Client: My target is a spore coat protein U domain-containing protein: MKKIIIVTLLYANSALVNAGQCYLNAISEPVMHLADYYHSFAATSFRVFCDQSYAIKFSSQNLRSSDGSSYVSNGAYRLKTRMSISGPVRNQWNVPLSQSKNSKDSKYVIAVRLEEQPSIRTPVGIYSDVIYVNLSF

My starting design is a 74-residue minibinder: SSEDEILDEMVDDMEEQMENMSPNDLEALIEYLEQQIKAIEDDDDDDDDEEAKKRIKRMKKVAKKLEKKLKEKQ

Here is the predicted structure of the unmutated complex.
Amino acid sequence: MKKIIIVTLLYANSALVNAGQCYLNAISEPVMHLADYYHSFAATSFRVFCDQSYAIKFSSQNLRSSDGSSYVSNGAYRLKTRMSISGPVRNQWNVPLSQSKNSKDSKYVIAVRLEEQPSIRTPVGIYSDVIYVNLSF
Amino acid sequence: SSEDEILDEMVDDMEEQMENMSPNDLEALIEYLEQQIKAIEDDDDDDDDEEAKKRIKRMKKVAKKLEKKLKEKQ
Repeated sequence: MKKIIIVTLLYANSALVNAGQCYLNAISEPVMHLADYYHSFAATSFRVFCDQSYAIKFSSQNLRSSDGSSYVSNGAYRLKTRMSISGPVRNQWNVPLSQSKNSKDSKYVIAVRLEEQPSIRTPVGIYSDVIYVNLSF
Repeated sequence: SSEDEILDEMVDDMEEQMENMSPNDLEALIEYLEQQIKAIEDDDDDDDDEEAKKRIKRMKKVAKKLEKKLKEKQ
């Protein structure tokens, strides 16, 4: 058996009464897999269409810092990760980030990097984290 | 800044690992680099920054390599 490292992307919308149309679409990889070595990468992309200004917030189940430091866990065992946002907003986690209304899809990319070398003392099994993307409009 | 150092390190890691990346990873990382380049180019304070110019040039080079690798896998 081997170490399986996954990071799952989940999203949700919060709309005001009589709000226009905002939605997240075109997720390229809803379950990211990381190889079990230091600095291995995975990434996913998605688009947001909005006919009005919105806020987007990026968080994770195991988030450690607003700079995107997180971890994947298997019970009490953890492997450090670093998450990065690319798109029309800055890379800041667990904070609503404002985005102006536009007539085209805004593209976002999330990259996740393993920041720790798994060792022979690291138990085999599933190490996971969950990234949450919340749209408010 | 430390964010700039992390970005530089990530770009090097992408170049080192592209042989083992899936087409979906390659596509997402190419977009990642293109958006980072646009963000630096749109920042007025970076127009005079020689390090920003070098970073953009490096990212463009790696993005082209990722694109070539993606075509090889398609």

How does it sit on the target?

Consultant: Every structure and effect on binding here comes from computation, not experiment. Two binder helices lie against a surface made mostly of strands. On the first, Glu9 and Asp13 form salt bridges with the target's Arg113, Asp13 and Gln17 hydrogen-bond to its His39, and Met10 rests against its Phe41 and Ser84. On the second, Asp25, Ala28 and Leu29 gather around the target's Ala43, while Tyr32, Gln35 and Gln36 meet its Ser86.

Client: Does changing the binder's Asp13 to Glu weaken or strengthen its grip?

Consultant: It greatly weakens the predicted grip. Asp13 touches the target's His39, Phe41 and Arg113 at once, and with Glu the binder has no reliable placement. The charge is the same, so the extra methylene probably pushes the carboxylate out of position. The starting design remains the incumbent, the best so far and the basis for the next mutation.

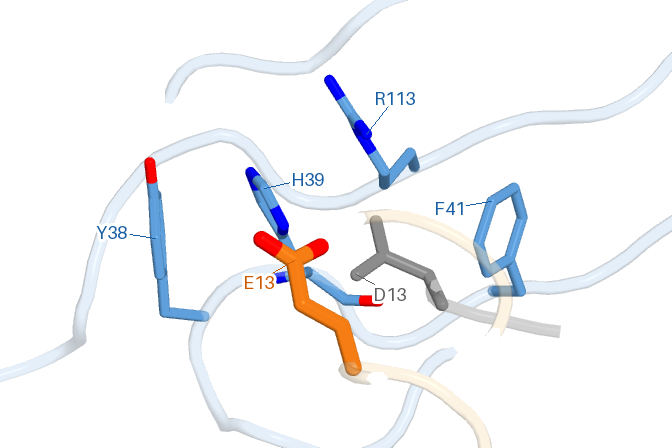
Asp13 to Glu, with the old side chain in gray, the new one in orange, and target residues including His39, Phe41 and Arg113 in blue. Each close-up shows one of several predicted models, with close polar atoms joined by dashes; the description keeps to bonds found in a majority of the models.

Client: True or false: Asp25 to Glu would cost the binder some binding.

Consultant: True, predicted binding falls, and the incumbent stands. Asp25, early in the second helix, hydrogen-bonds to the backbone of the target's Ala43. The Glu design cannot be placed with confidence. A backbone partner has little freedom to move, which may favor the shorter side chain.

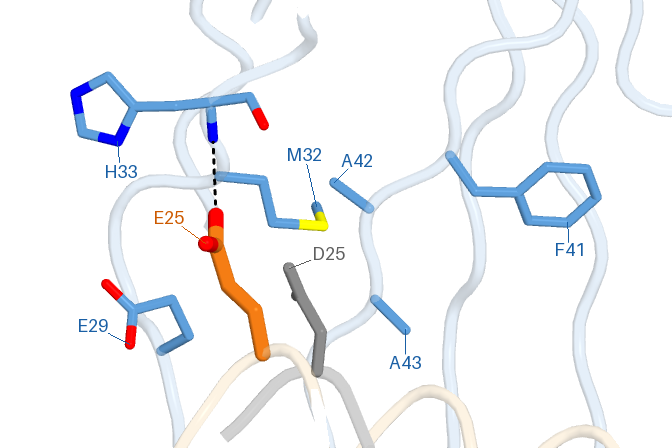
Asp25 to Glu, near the target's Glu29, Phe41, Ala42 and Ala43.

Client: What consequence does Asn20 to Trp have for binding?

Consultant: Modelled binding becomes much weaker, so the mutation is dropped. Asn20, on the binder's first helix, only grazes the target's Tyr37, and with Trp no dependable bound arrangement emerges. Losing so faint a contact explains little; perhaps the large, rigid ring is hard to accommodate.

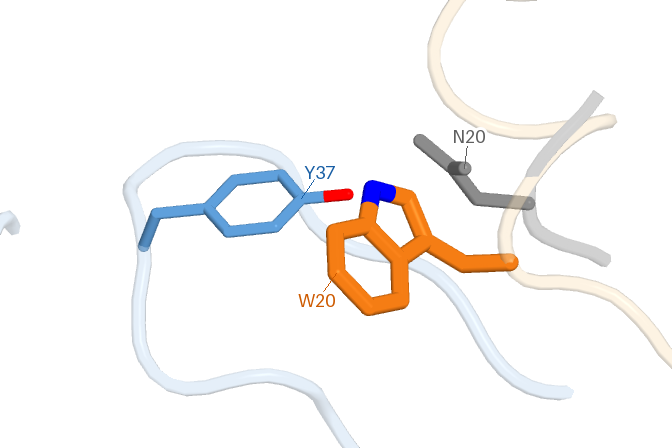
Asn20 to Trp, beside the target's Tyr37.

Client: What's the verdict on Gln36 to Lys?

Consultant: Very favorable: predicted binding improves greatly, and this design becomes the incumbent. Gln36 hydrogen-bonds to the target's Ser86, whereas Lys lies against that serine and bonds to the backbone of neighboring Ile85. Its long, flexible chain seems to suit this strand. Elsewhere, the binder's Glu3 and Tyr32 gain hydrogen bonds to the target's Asn91 and Ser84, respectively, while the binder's Gln35 loses those to Ser86 and Gly87, so the gain may not be purely local.

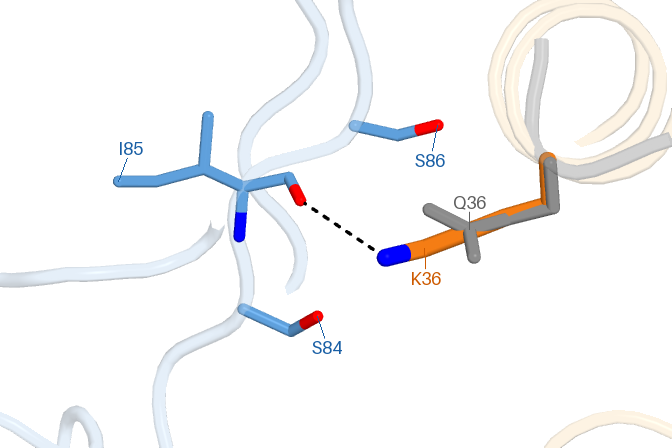
Gln36 to Lys, with the target's Ser84, Ile85 and Ser86.

Client: With Lys36 in place, does Tyr32 to Phe loosen or tighten the grip?

Consultant: It tightens the computed grip considerably, and Phe32 joins Lys36 in the incumbent. Either ring lies across the target's Ser84, Ser86, Val109 and Ala111. Phe gives up the hydrogen bond to Ser84 and a backbone one to Ser86, but the binder's Gln35 recovers its lost bonds and its Gln17 gains one to the target's Tyr37. This partly nonpolar patch plausibly prefers a plain ring, since burying a hydroxyl can cost more than its hydrogen bond repays.

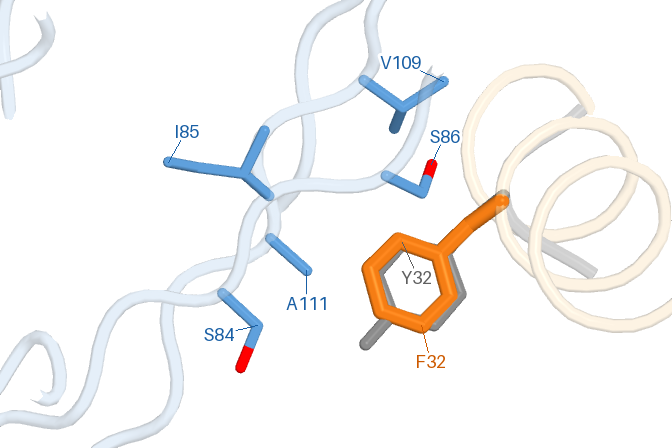
Tyr32 to Phe, among the target's Ser84, Ser86, Val109 and Ala111.

Client: True or false: Glu9 to Val would sacrifice some binding.

Consultant: True, binding is expected to drop, so Glu9 stays. Its salt bridge with the target's Arg113 gives way to a glancing touch from Val. The binder's Phe32 gains a backbone hydrogen bond to the target's Ser86, but that apparently cannot replace the charge pairing.

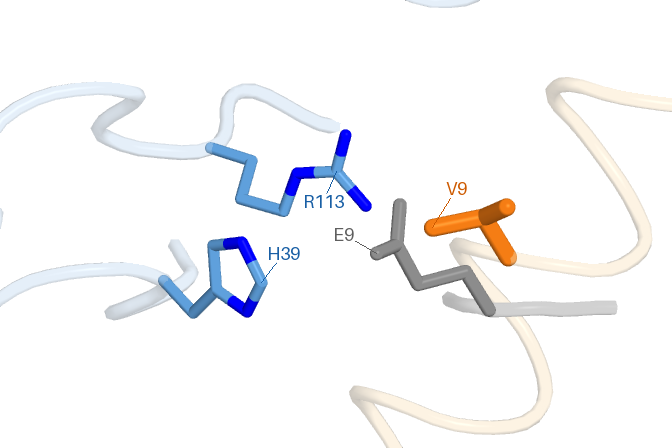
Glu9 to Val, with the target's His39 and Arg113.

Client: What does Asp13 to Leu do to binding?

Consultant: Predicted binding becomes far weaker, and the incumbent keeps Asp13. Leu is similarly branched but can neither hydrogen-bond to the target's His39 nor pair with its Arg113, and the binder's position becomes uncertain. Taken with the Glu result, this suggests the site needs both the charge and the short reach of Asp.

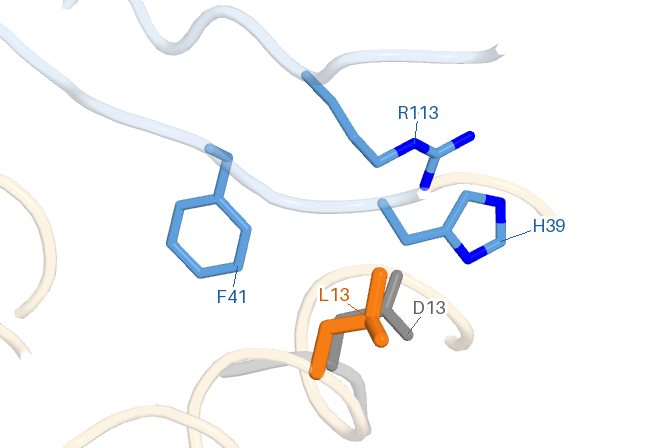
Asp13 to Leu, with the target's His39, Phe41 and Arg113.

Client: What's the verdict on Asn24 to His?

Consultant: Neutral: modelled binding is about the same, and Asn24 stays. Asn hydrogen-bonds to Glu29 in a target loop, while His leans against that residue and the adjacent Ser28. The binder's Gln35 also loses its packing against the target's Gly87. The exchanges seem to balance out.

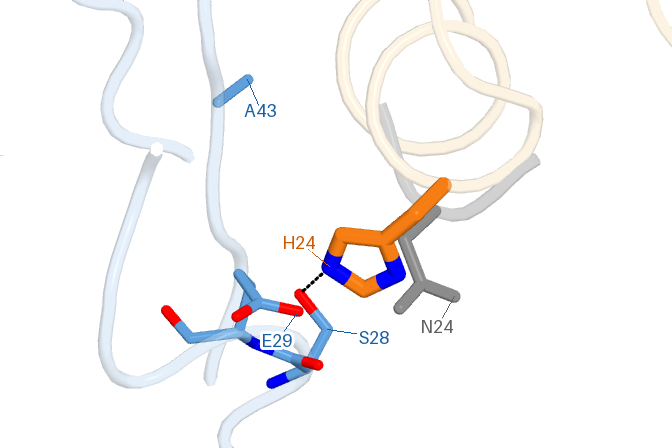
Asn24 to His, near the target's Ser28, Glu29 and Ala43.

Client: Does Lys36 to Met weaken or strengthen the binder's hold?

Consultant: Neither; the predicted hold is essentially unchanged, and the incumbent keeps Lys. Met still lies against the target's Ser86 but lacks the bond to the Ile85 backbone, and the binder's Gln17 loses its bond to the target's Tyr37. This suggests that the long, slender chain shared by Lys and Met matters more than the positive charge or the hydrogen bond.

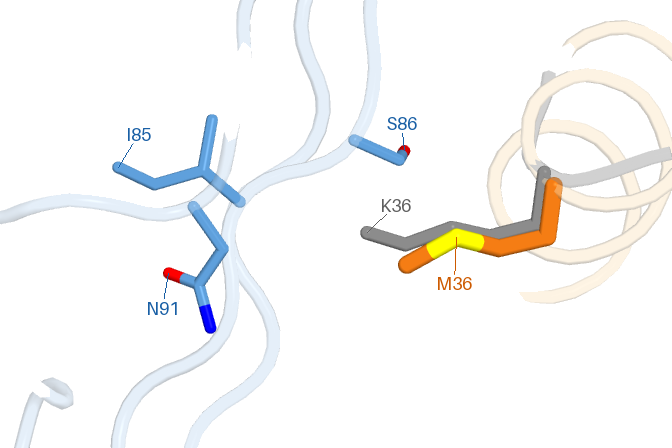
Lys36 to Met, with the target's Ile85, Ser86 and Asn91.

Client: True or false: Phe32 to Gln would cost some binding.

Consultant: True, and the computed loss is large, so Phe32 is retained. Its ring covers the target's Val109, Ala111 and nearby serines, whereas the Gln design finds no convincing seat. A flexible polar amide is probably a poor substitute for that broad nonpolar face, consistent with Phe also outdoing the more polar Tyr.

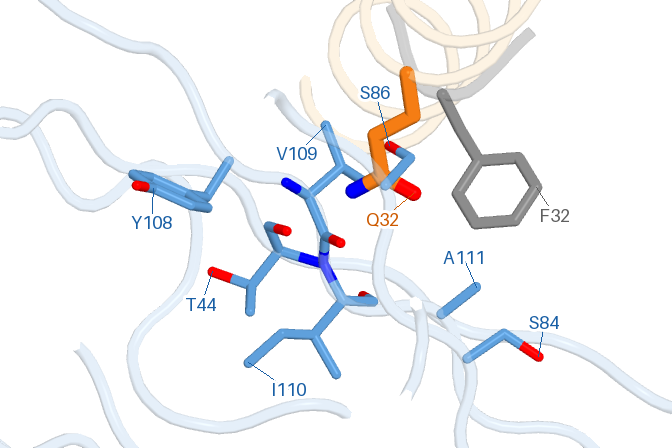
Phe32 to Gln, among the target's Ser84, Ser86, Val109 and Ala111.

Client: What consequence does Gln17 to Leu have?

Consultant: Binding is predicted to become much weaker, leaving the incumbent as it is. From the first helix, Gln17 touches the target's Tyr37 and hydrogen-bonds to both it and the His39 backbone. With Leu, the complex is no longer well defined. Its side chain can form neither bond, which is the likely cause.

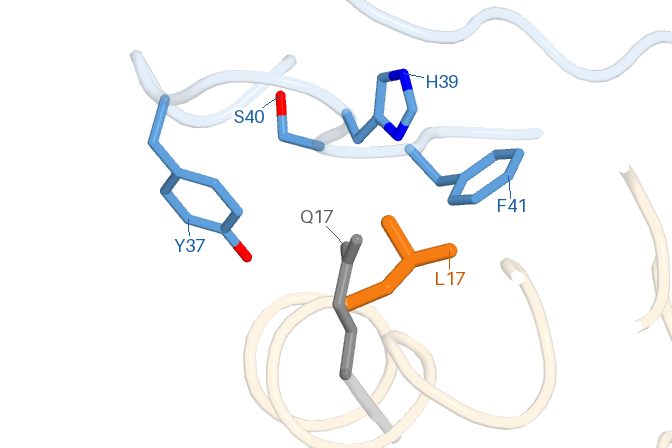
Gln17 to Leu, near the target's Tyr37, His39, Ser40 and Phe41.

Client: What's the verdict on Ala28 to Gly?

Consultant: Neutral, with little change in expected binding, so Ala28 remains. Its methyl group nestles against the target's Ala43 and Thr44, while Gly merely brushes Ala43 and Val109. Along the same helix, Phe32 and Lys36 gain backbone hydrogen bonds to the target's Ser86, while Glu31 and Gln35 give up some contacts. The methyl appears dispensable, perhaps because the helix settles a little differently.

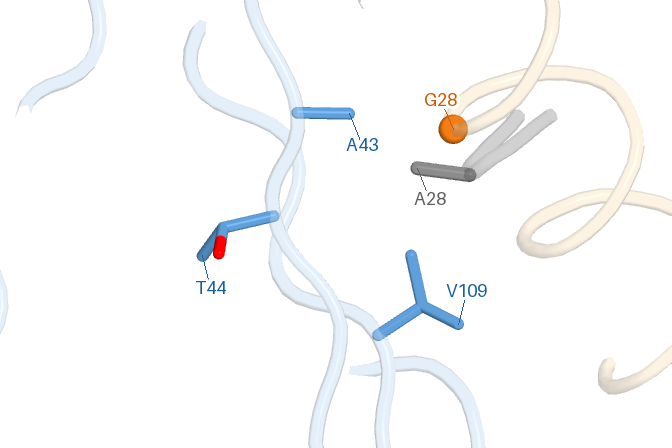
Ala28 to Gly, with the target's Ala43, Thr44 and Val109.

Client: Is the grip weaker or stronger after Met14 to Phe?

Consultant: Far weaker in the predictions, so Met14 is kept. This first-helix residue only skims the target's Phe41, yet the Phe design has no trustworthy placement. The contacts do not explain so large a loss. A rigid ring might crowd the interface or disturb the binder's own helix packing.

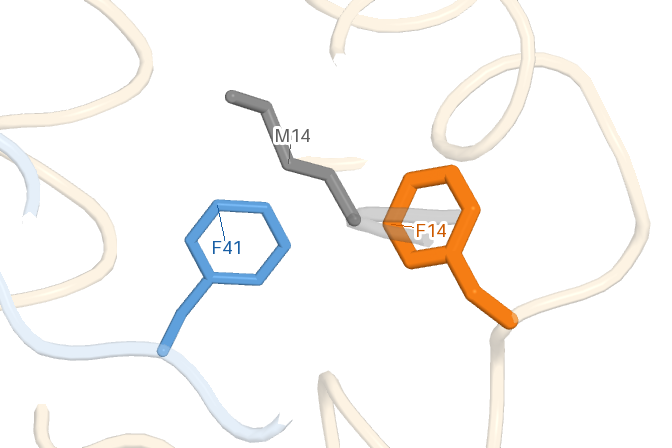
Met14 to Phe, beside the target's Phe41.

Client: True or false: Lys36 to Asp would reduce binding.

Consultant: True, modelled binding falls sharply, and Lys36 stays. Lys reaches the target's Ile85 and Ser86, but with Asp it is unclear how the binder sits. Since neutral Met is tolerated, losing the positive charge is an unlikely explanation. Asp is probably too short to lie along the strand, and its negative charge may be unwelcome there.

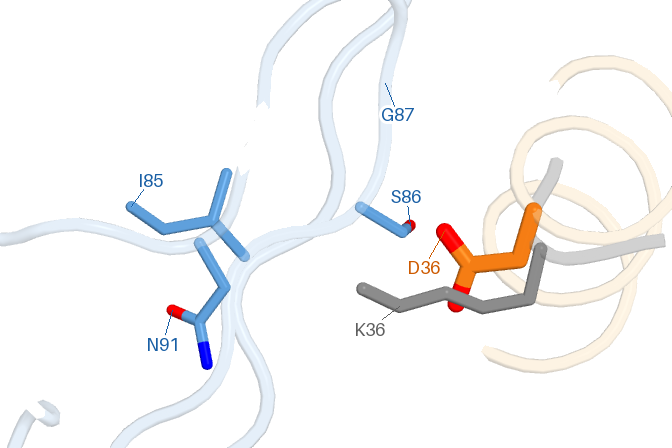
Lys36 to Asp, near the target's Ile85, Ser86, Gly87 and Asn91.

Client: How does Asn20 to Arg affect binding?

Consultant: Predicted binding becomes stronger, and this design is the new incumbent. In the preceding incumbent, Asn20 makes no lasting contact with the target; Arg reaches its Tyr37 and rests against it. Arginine's flat, charged tip often pairs well with aromatic rings, and its flexible stem may allow a fit that Trp cannot manage.

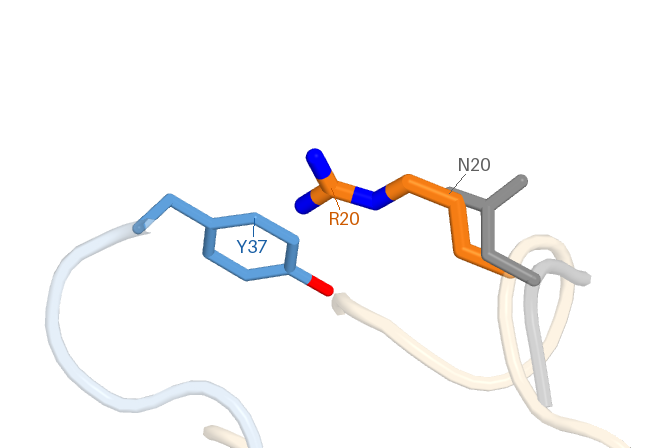
Asn20 to Arg, beside the target's Tyr37.

Client: What's the verdict on Gln35 to Leu?

Consultant: Neutral. Computed binding hardly moves, and the incumbent keeps Gln35. Gln hydrogen-bonds to the target's Ser86 and the backbones of Gly87 and Lys107; Leu simply packs against those residues and Tyr108. The binder's Phe32 and Lys36 also gain backbone bonds to Ser86, while its Glu31 loses touch with the target's Val109. The new contacts seem to offset the lost ones.

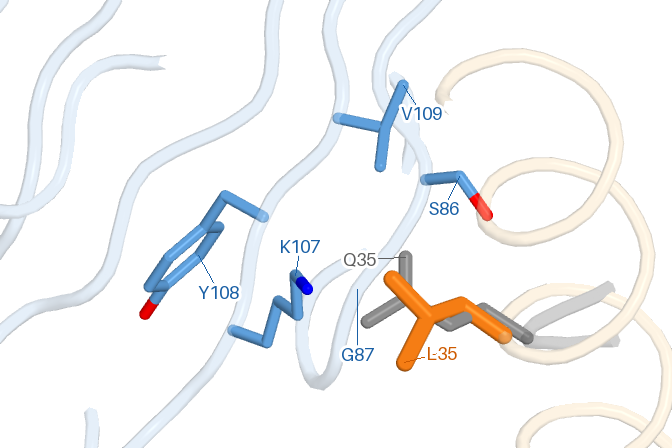
Gln35 to Leu, with the target's Ser86, Gly87, Lys107 and Tyr108.

Client: Which design comes out best overall?

Consultant: The one carrying Gln36 to Lys, Tyr32 to Phe and Asn20 to Arg. It is predicted to bind far better than the start, with a confidently modelled interface.

Its sequence is: SSEDEILDEMVDDMEEQMERMSPNDLEALIEFLEQKIKAIEDDDDDDDDEEAKKRIKRMKKVAKKLEKKLKEKQ

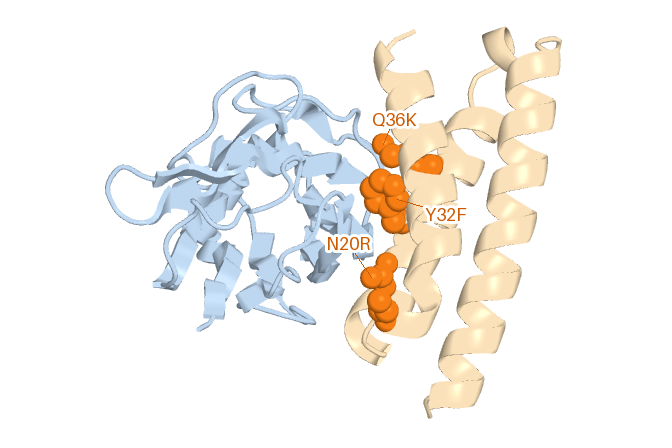
The whole final complex, with the target in pale blue, the binder in pale orange, and the binder's changed side chains Arg20, Phe32 and Lys36 as orange spheres.

Client: So what does this target want from a binder?

Consultant: On the binder's first helix, the predictions favor well-placed polar groups: Glu9 and the short Asp13 facing the target's Arg113 and His39, Gln17 bonding to its Tyr37 and the His39 backbone, and a flexible Arg20 against Tyr37. On the second, they favor a short Asp25 at the target's Ala43 backbone, a nonpolar Phe32 ring over its Val109 and Ala111, and a long Lys or Met at binder position 36 beside its Ser86. Binder positions 24, 28 and 35 look more forgiving, though each judgment rests on a single substitution.

The predictions argue against lengthening the binder's Asp13 or Asp25, swapping Glu9, Asp13 or Gln17 for hydrophobic residues, putting bulky rings at 14 or 20, making 32 more polar, or placing a short acid at 36.